A helical minibinder against the S1 domain of ribonuclease R

The target is the S1 motif domain of ribonuclease R from Helicobacter pylori. All complexes described here are predicted, and effects on binding are inferred from computed assessments of their interfaces rather than measured.

Target sequence: LELLEKEFLGVVLEVKDWVVVGLKEFIGLKVLVKTNKVFKPLEKVRVTITHADLILGQVRGEITERIKEHVS

Starting design: SKLERAVTRFRSLLNNVRSVVDDEDAIEEFEKLVNRFISEIENLATSEEALDRLIQEGEVAIESLIFKILDAQN

Predicted complex (target, then binder):
């Protein structure tokens, strides 16, 4: 519940059927994002956590922002 | 196998870092780290517990270095 309103800084680690995002605040925690948007590995993103299943050890979320730092 | 999947995942991350990061010293550091964990997983994982521990340690170390490298590129 405490995690539902917080946005986390993350990086896209894998792009498969789900986008796998690693969080800076919780190294080792993987957030699974189901999206039809196209992401590339190593893009910096902001995510929110929408579901945590402690039995399956799964954390799911939504990517709320693609962080762009390129000038061009 | 779990071993093969982890090694493939680590190699994929190395390739991605090589393609995105311009800092050659950072790439070299990352490559050494990734290769070290691949070697440990392939050569020192003598039980399922040891394999799980080495994979987790590798994921944590690799992710930490990814954030360090990306933060330095500000």
């Amino acid at each position: 519940l405490e995690l539902l309103e917080k946005e986390f800084l993350g990086v896209v680690l894998e792009v498969k059927d789900w986008v796998v995002v690693g969080l800076k605040e919780f190294i080792g925690l993987k957030v699974l994002v189901k999206t039809n948007k196209v992401f590339k590995p190593l893009e910096k993103v902001r995510v929110t956590i929408t579901h945590a299943d402690l039995i399956l050890g799964q954390v799911r979320g939504e990517i709320t922002e693609r962080i762009k730092e390129h000038v061009s | 196998s779990k071993l093969e999947r982890a090694v493939t995942r680590f190699r994929s991350l190395l390739n991605n870092v090589r393609s995105v990061v311009d800092d050659e010293d950072a790439i070299e550091e990352f490559e050494k780290l990734v290769n070290r964990f691949i070697s440990e997983i392939e050569n020192l994982a003598t039980s399922e517990e040891a394999l799980d521990r080495l994979i987790q340690e590798g994921e944590v170390a690799i992710e930490s270095l990814i954030f360090k490298i990306l933060d330095a590129q500000n």

The 74-residue binder lays helices 1 and 3 against the target's strands and loops. On helix 1, R9 forms a salt bridge with target E14, L13 meets target L13, and N16, V17 and V20 gather around target L42. On helix 3, V60, E63, I66 and F67 cover a largely nonpolar surface that includes target V11, L13 and I27, while E59 and D71 pair with target K30 and K24, respectively. Each mutant is made from the parent, meaning the best design so far, and all substitutions are in the binder.

1. E63D+L70M. E63 rests on target L13 and hydrogen-bonds to the G28 backbone, while L70 only grazes target V11, L42 and K44. The mutant is a poorer predicted binder. D63 trades the glutamate's contacts for a salt bridge with target K30, M70 remains marginal, and binder N16 and I66 lose their packing on target L42. Aspartate may be too short to reach the G28 backbone.

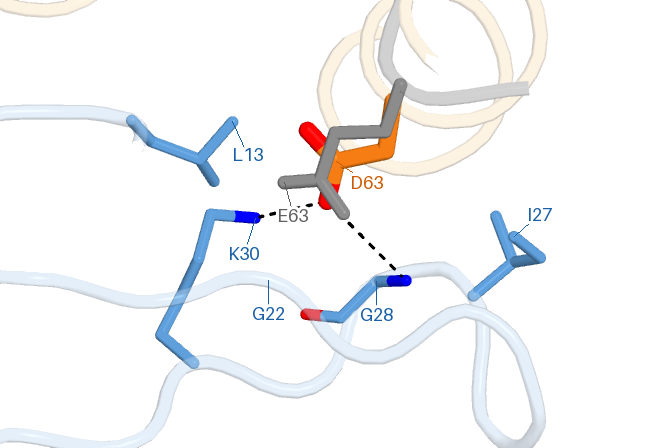
E63D beside target L13, G28 and K30, with the old side chain gray, the new one orange and target residues blue. Here and below, any dashes link polar atoms that lie close in one sampled model; the text goes by what most predictions agree on, which may be fewer bonds.

2. N16D+F37R+K68A. N16 lies against target P41 and L42; F37 and K68 make no lasting contact. The combination is predicted to improve binding and becomes the parent. D16 keeps the same partners and the other two stay out of contact, so the substituted sites offer no clear explanation. In this parent, E63 also pairs with target K30, and L70 and D71 engage target K44.

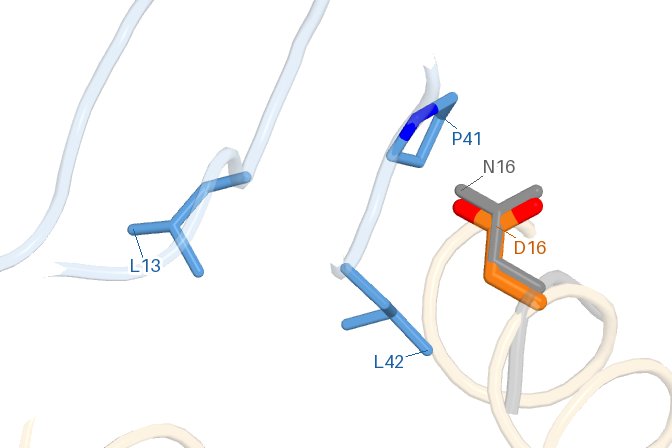
N16D with target L13, P41 and L42.

3. R9L+E63T+F67M+L70A. R9 pairs with target E14, E63 contacts target L13, G28 and K30, and L70 leans on target K44. F67 spans a target patch formed by G10, V11, G22, L23, K24 and I27. By the score, the mutant is far inferior. The binder shifts, bringing L9 to target G28, T63 to K24, M67 to V11, K24 and K44, and A70 to L42. Removing several anchors together probably unsettles the original placement.

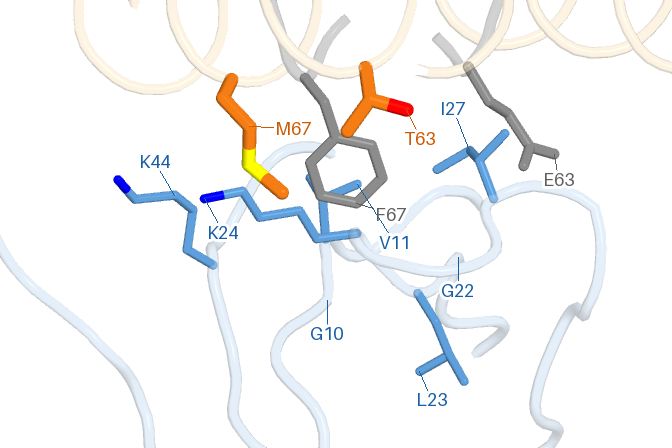
F67M+E63T with target V11, K24, I27 and K44.

4. E63N+S64G+F67I. Besides E63 and F67, this changes S64, which only brushes target I27. The set is predicted to impair binding severely. N63 keeps target L13 but loses the hydrogen bond and salt bridge, and I67 reaches only target V11 and K24. A branched side chain probably cannot cover the patch as a flat ring does, and glycine may weaken the helix.

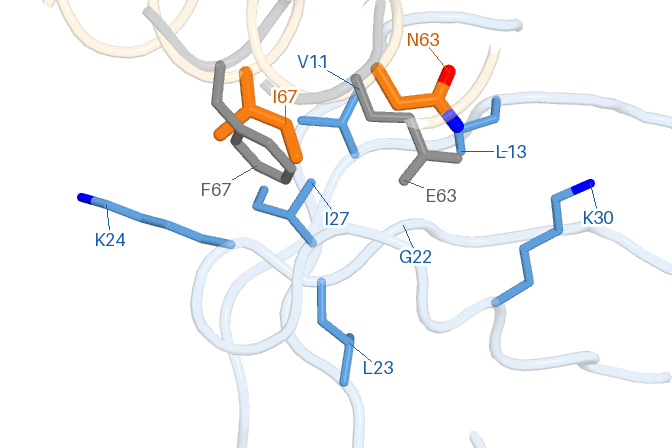
F67I+E63N with target V11, L13, K24 and K30.

5. D16S+K32A+I41L. D16 sits against target P41 and L42, whereas K32 and I41 lie on helix 2, outside the interface. The substitutions are predicted to be neutral, and the parent is retained. S16 touches only target L42, suggesting that a small polar residue can give up P41 at little cost.

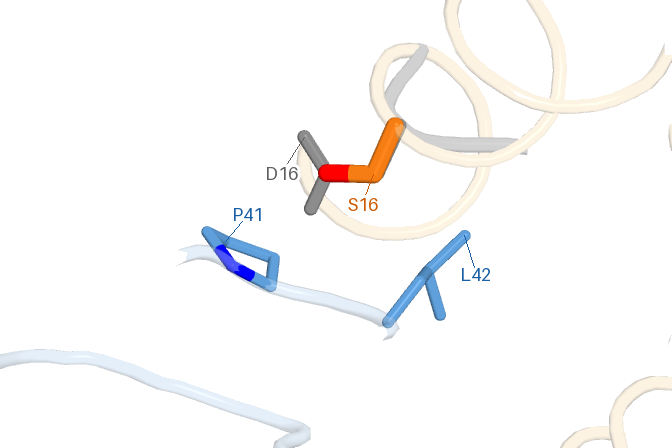
D16S beside target P41 and L42.

6. E63S+F67A+D71N. E63 bonds to target G28 and K30, F67 covers the patch around target V11, and D71 pairs with target K24 and K44. The result is a much poorer predicted binder, with no reliable placement on the target. Losing the ring and both carboxylates probably leaves helix 3 too little to hold on with.

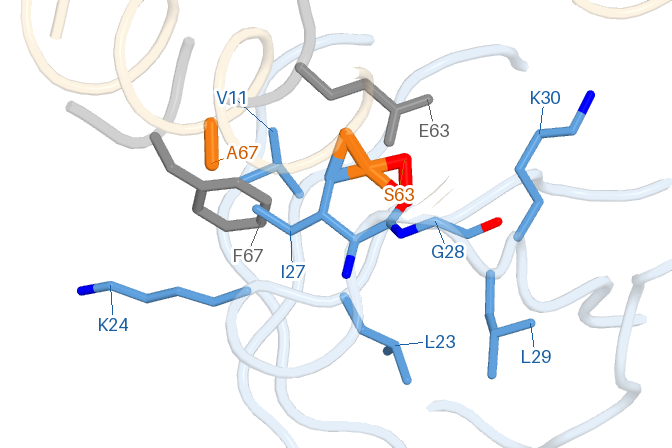
F67A+E63S with target V11, K24, I27, G28 and K30.

7. L70R+N74D. L70 leans on target K44, and terminal N74 lightly meets target K44 and E69. The pair is predicted to diminish binding. Yet R70 gains a salt bridge with target E69 and a hydrogen bond to the L42 backbone, and D74 pairs with target K44. Each new charge also lies near a like charge, R70 by K44 and D74 by E69, which may outweigh these gains.

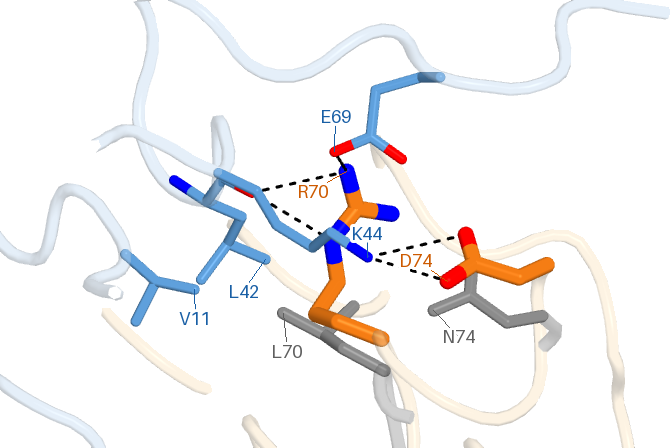
L70R+N74D with target V11, L42, K44 and E69.

8. D16L+E63M+S64V+N74H. D16 touches target P41 and L42, E63 bonds to target G28 and K30, and S64 and N74 are peripheral. This set is predicted to be strongly deleterious. The binder cannot be placed with confidence, so its new contacts are unknown. One plausible cause is that methionine cannot reproduce the polar bonds of E63.

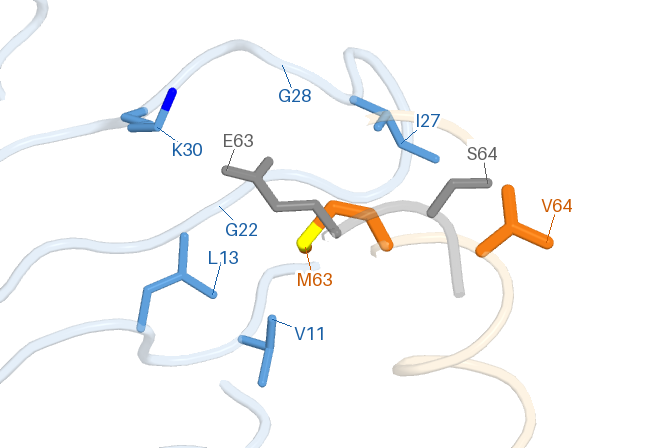
E63M+S64V with target L13, I27, G28 and K30.

9. D16M+Q56Y+S64V+L70M. D16 contacts target P41 and L42, Q56 has no stable partner, S64 skims target I27, and L70 meets target K44. The mutant is markedly inferior by the score. M16 retains only P41, Y56 grazes target G28, V64 settles on I27, and M70 keeps K44. These modest changes do not explain so large a decline, although valine is less suited to a helix than most nonpolar residues.

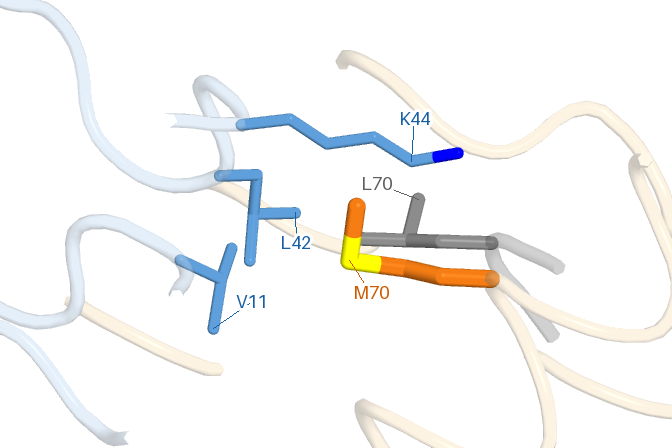
L70M beside target V11, L42 and K44.

10. D16R+V60I+F67A. D16 adjoins target P41 and L42, V60 rests on target I27, and F67 covers the neighboring patch. Predicted binding is greatly diminished, and no dependable binding mode emerges. As in mutant 6, alanine removes the ring, this time with E63 and D71 intact. This supports a role for F67, though the other substitutions may contribute.

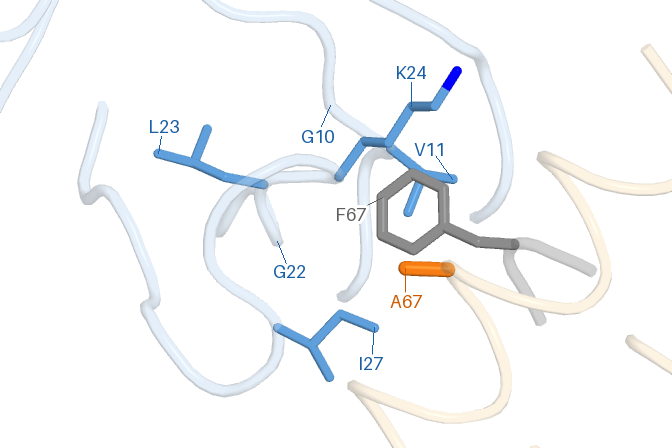
F67A with target G10, V11, G22, L23, K24 and I27.

11. F67L+D71E. The F67 ring reaches target G10 and G22 among its other partners, and D71 bridges target K24 and K44. The pair is predicted to impair binding. L67 holds only target V11 and I27, E71 keeps only K24, and binder S64 replaces V60 against I27. Leucine preserves the nonpolar character but seems to lack the breadth to lie across the glycines.

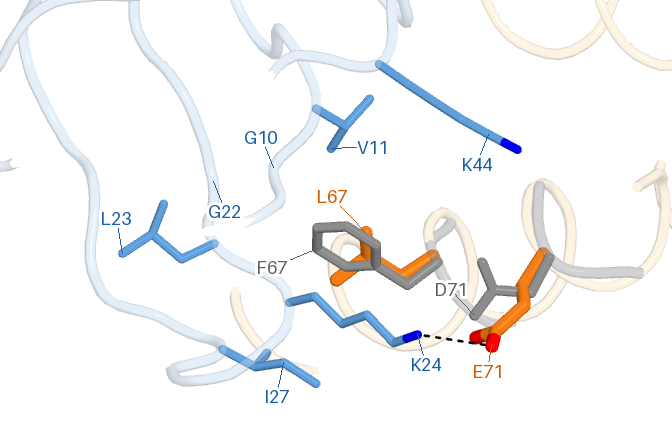
F67L+D71E with target V11, K24, I27 and K44.

12. V60A+E63R+D71Y. V60 touches target I27, while E63 and D71 pair with target lysines. This mutant is a far poorer predicted binder. A60 loses contact, and R63 bonds to the target I27 backbone but lies close to positive K30. Y71 packs along target L9, G10, V11 and K44 and bonds to the G10 backbone. The salt bridges of binder positions 9, 59, 63 and 71 all vanish, suggesting that the added packing cannot make up for mismatched charge.

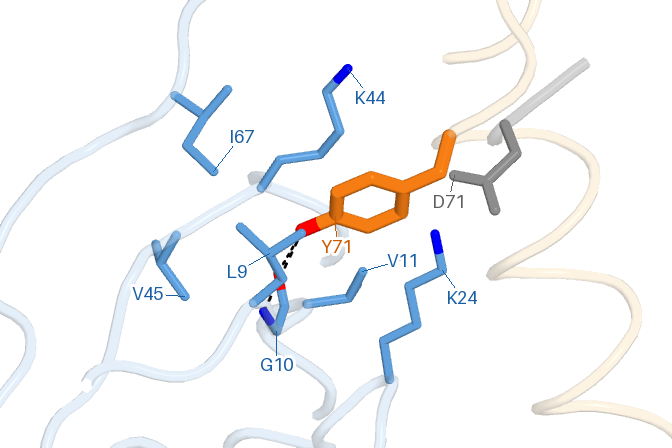
D71Y with target L9, G10, V11, K24 and K44.

13. R9D+D16T+E59Q. R9 and E59 form salt bridges with target E14 and K30, respectively, and D16 lies on target P41 and L42. The predicted effect is strongly deleterious. T16 keeps both partners, but D9 now faces the like charge of E14, and Q59 scarcely reaches K30. The disrupted charge pairs are the likeliest cause.

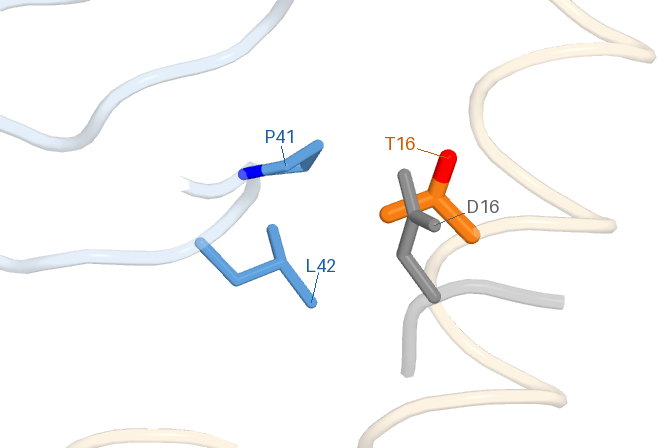
D16T beside target P41 and L42.

14. D16P+S64K+L70G+N74S. D16 meets target P41 and L42, and L70 meets target K44; S64 and N74 make only glancing contacts. The mutant is far inferior by the score. P16 retains its partners, K64 lies on target I27, the G70 backbone bonds to K44, and S74 stays marginal. The contacts explain little, but proline and glycine may destabilize their helices.

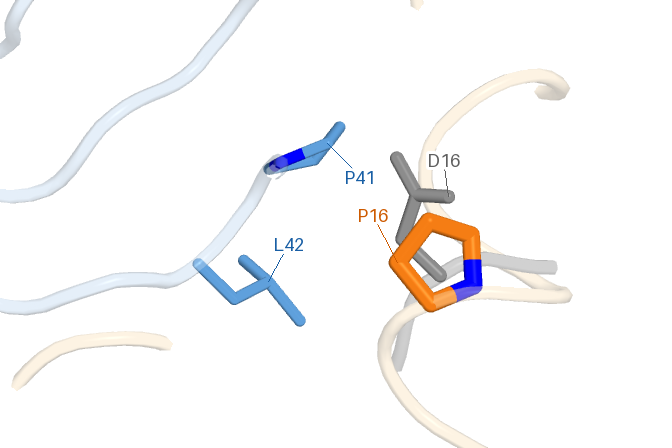
D16P beside target P41 and L42.

15. R5D+D16H+D52S+Q56F. Of these residues, only D16 is in steady contact, with target P41 and L42. The combination is predicted to boost binding and becomes the parent. H16 keeps those partners, D5 and S52 stay out of contact, and F56 now lies against target G28. Glycine leaves its backbone accessible to a flat ring, which may explain the gain. The substitution is not isolated, however, and tyrosine here made little contact in mutant 9.

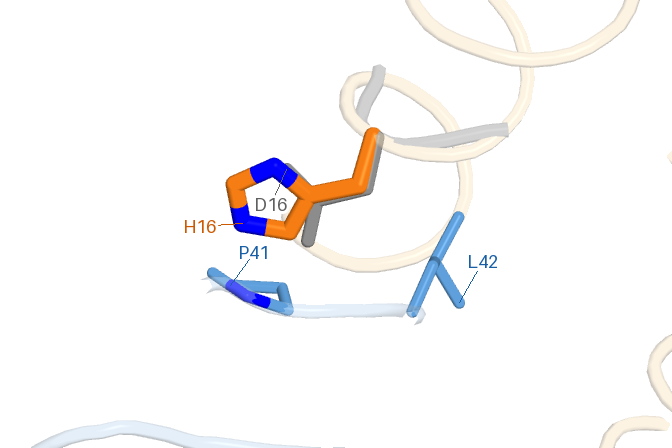
D16H beside target P41 and L42.

16. H16D+S19R. H16 rests on target P41 and L42, while S19, a helical turn away, has no regular partner. The pair is predicted to be beneficial and is carried forward. The restored D16 packs as before, and R19 hydrogen-bonds to the backbone of target P41. Arginine's greater reach probably helps, although the return to aspartate may also contribute.

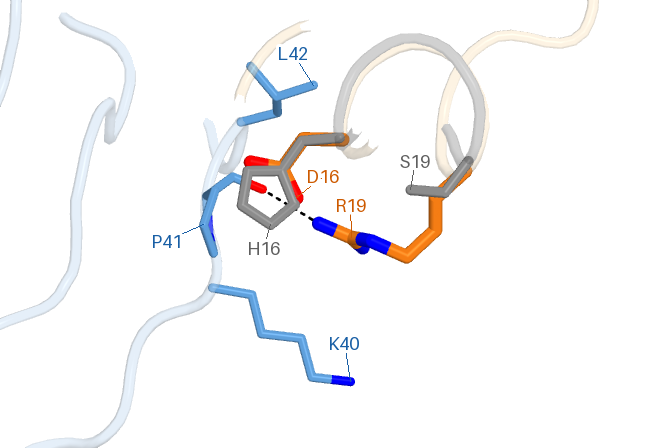
H16D+S19R with target K40, P41 and L42.

The best design is mutant 16, which carries R5D+N16D+S19R+F37R+D52S+Q56F+K68A relative to the start. It is a far better predicted binder than the starting design, and its interface is modelled with confidence. The original contacts persist, and the additions include a hydrogen bond from unchanged N74 to target E69.

Final design: SKLEDAVTRFRSLLNDVRRVVDDEDAIEEFEKLVNRRISEIENLATSEEALSRLIFEGEVAIESLIFAILDAQN

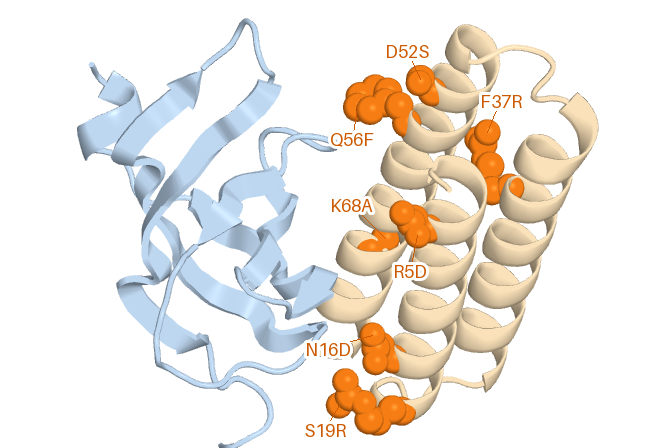
The whole final complex, with the target pale blue, the binder pale orange and side chains that differ from the start as orange spheres.

The predictions favor a nonpolar center bordered by complementary charges. Helix 3 is best served by phenylalanine at 67, across the patch around target V11 and G22, and glutamate at 63, reaching both the target G28 backbone and K30. Every mutant altering either fares worse, although neither is changed alone. Binder L13, V17, V20, V60, I66 and L70 supply the surrounding packing. The favored charges are positive at 9, facing target E14, and negative at 59 and 71, facing the target's lysines.

At the edges, the predictions favor designs with phenylalanine at 56 and arginine at 19, while position 16 appears to accept aspartate, histidine or serine. They disfavor designs that shrink the ring at 67, remove or reverse paired charges, crowd new charges around target K44 and E69, or put proline or glycine into the contacting helices.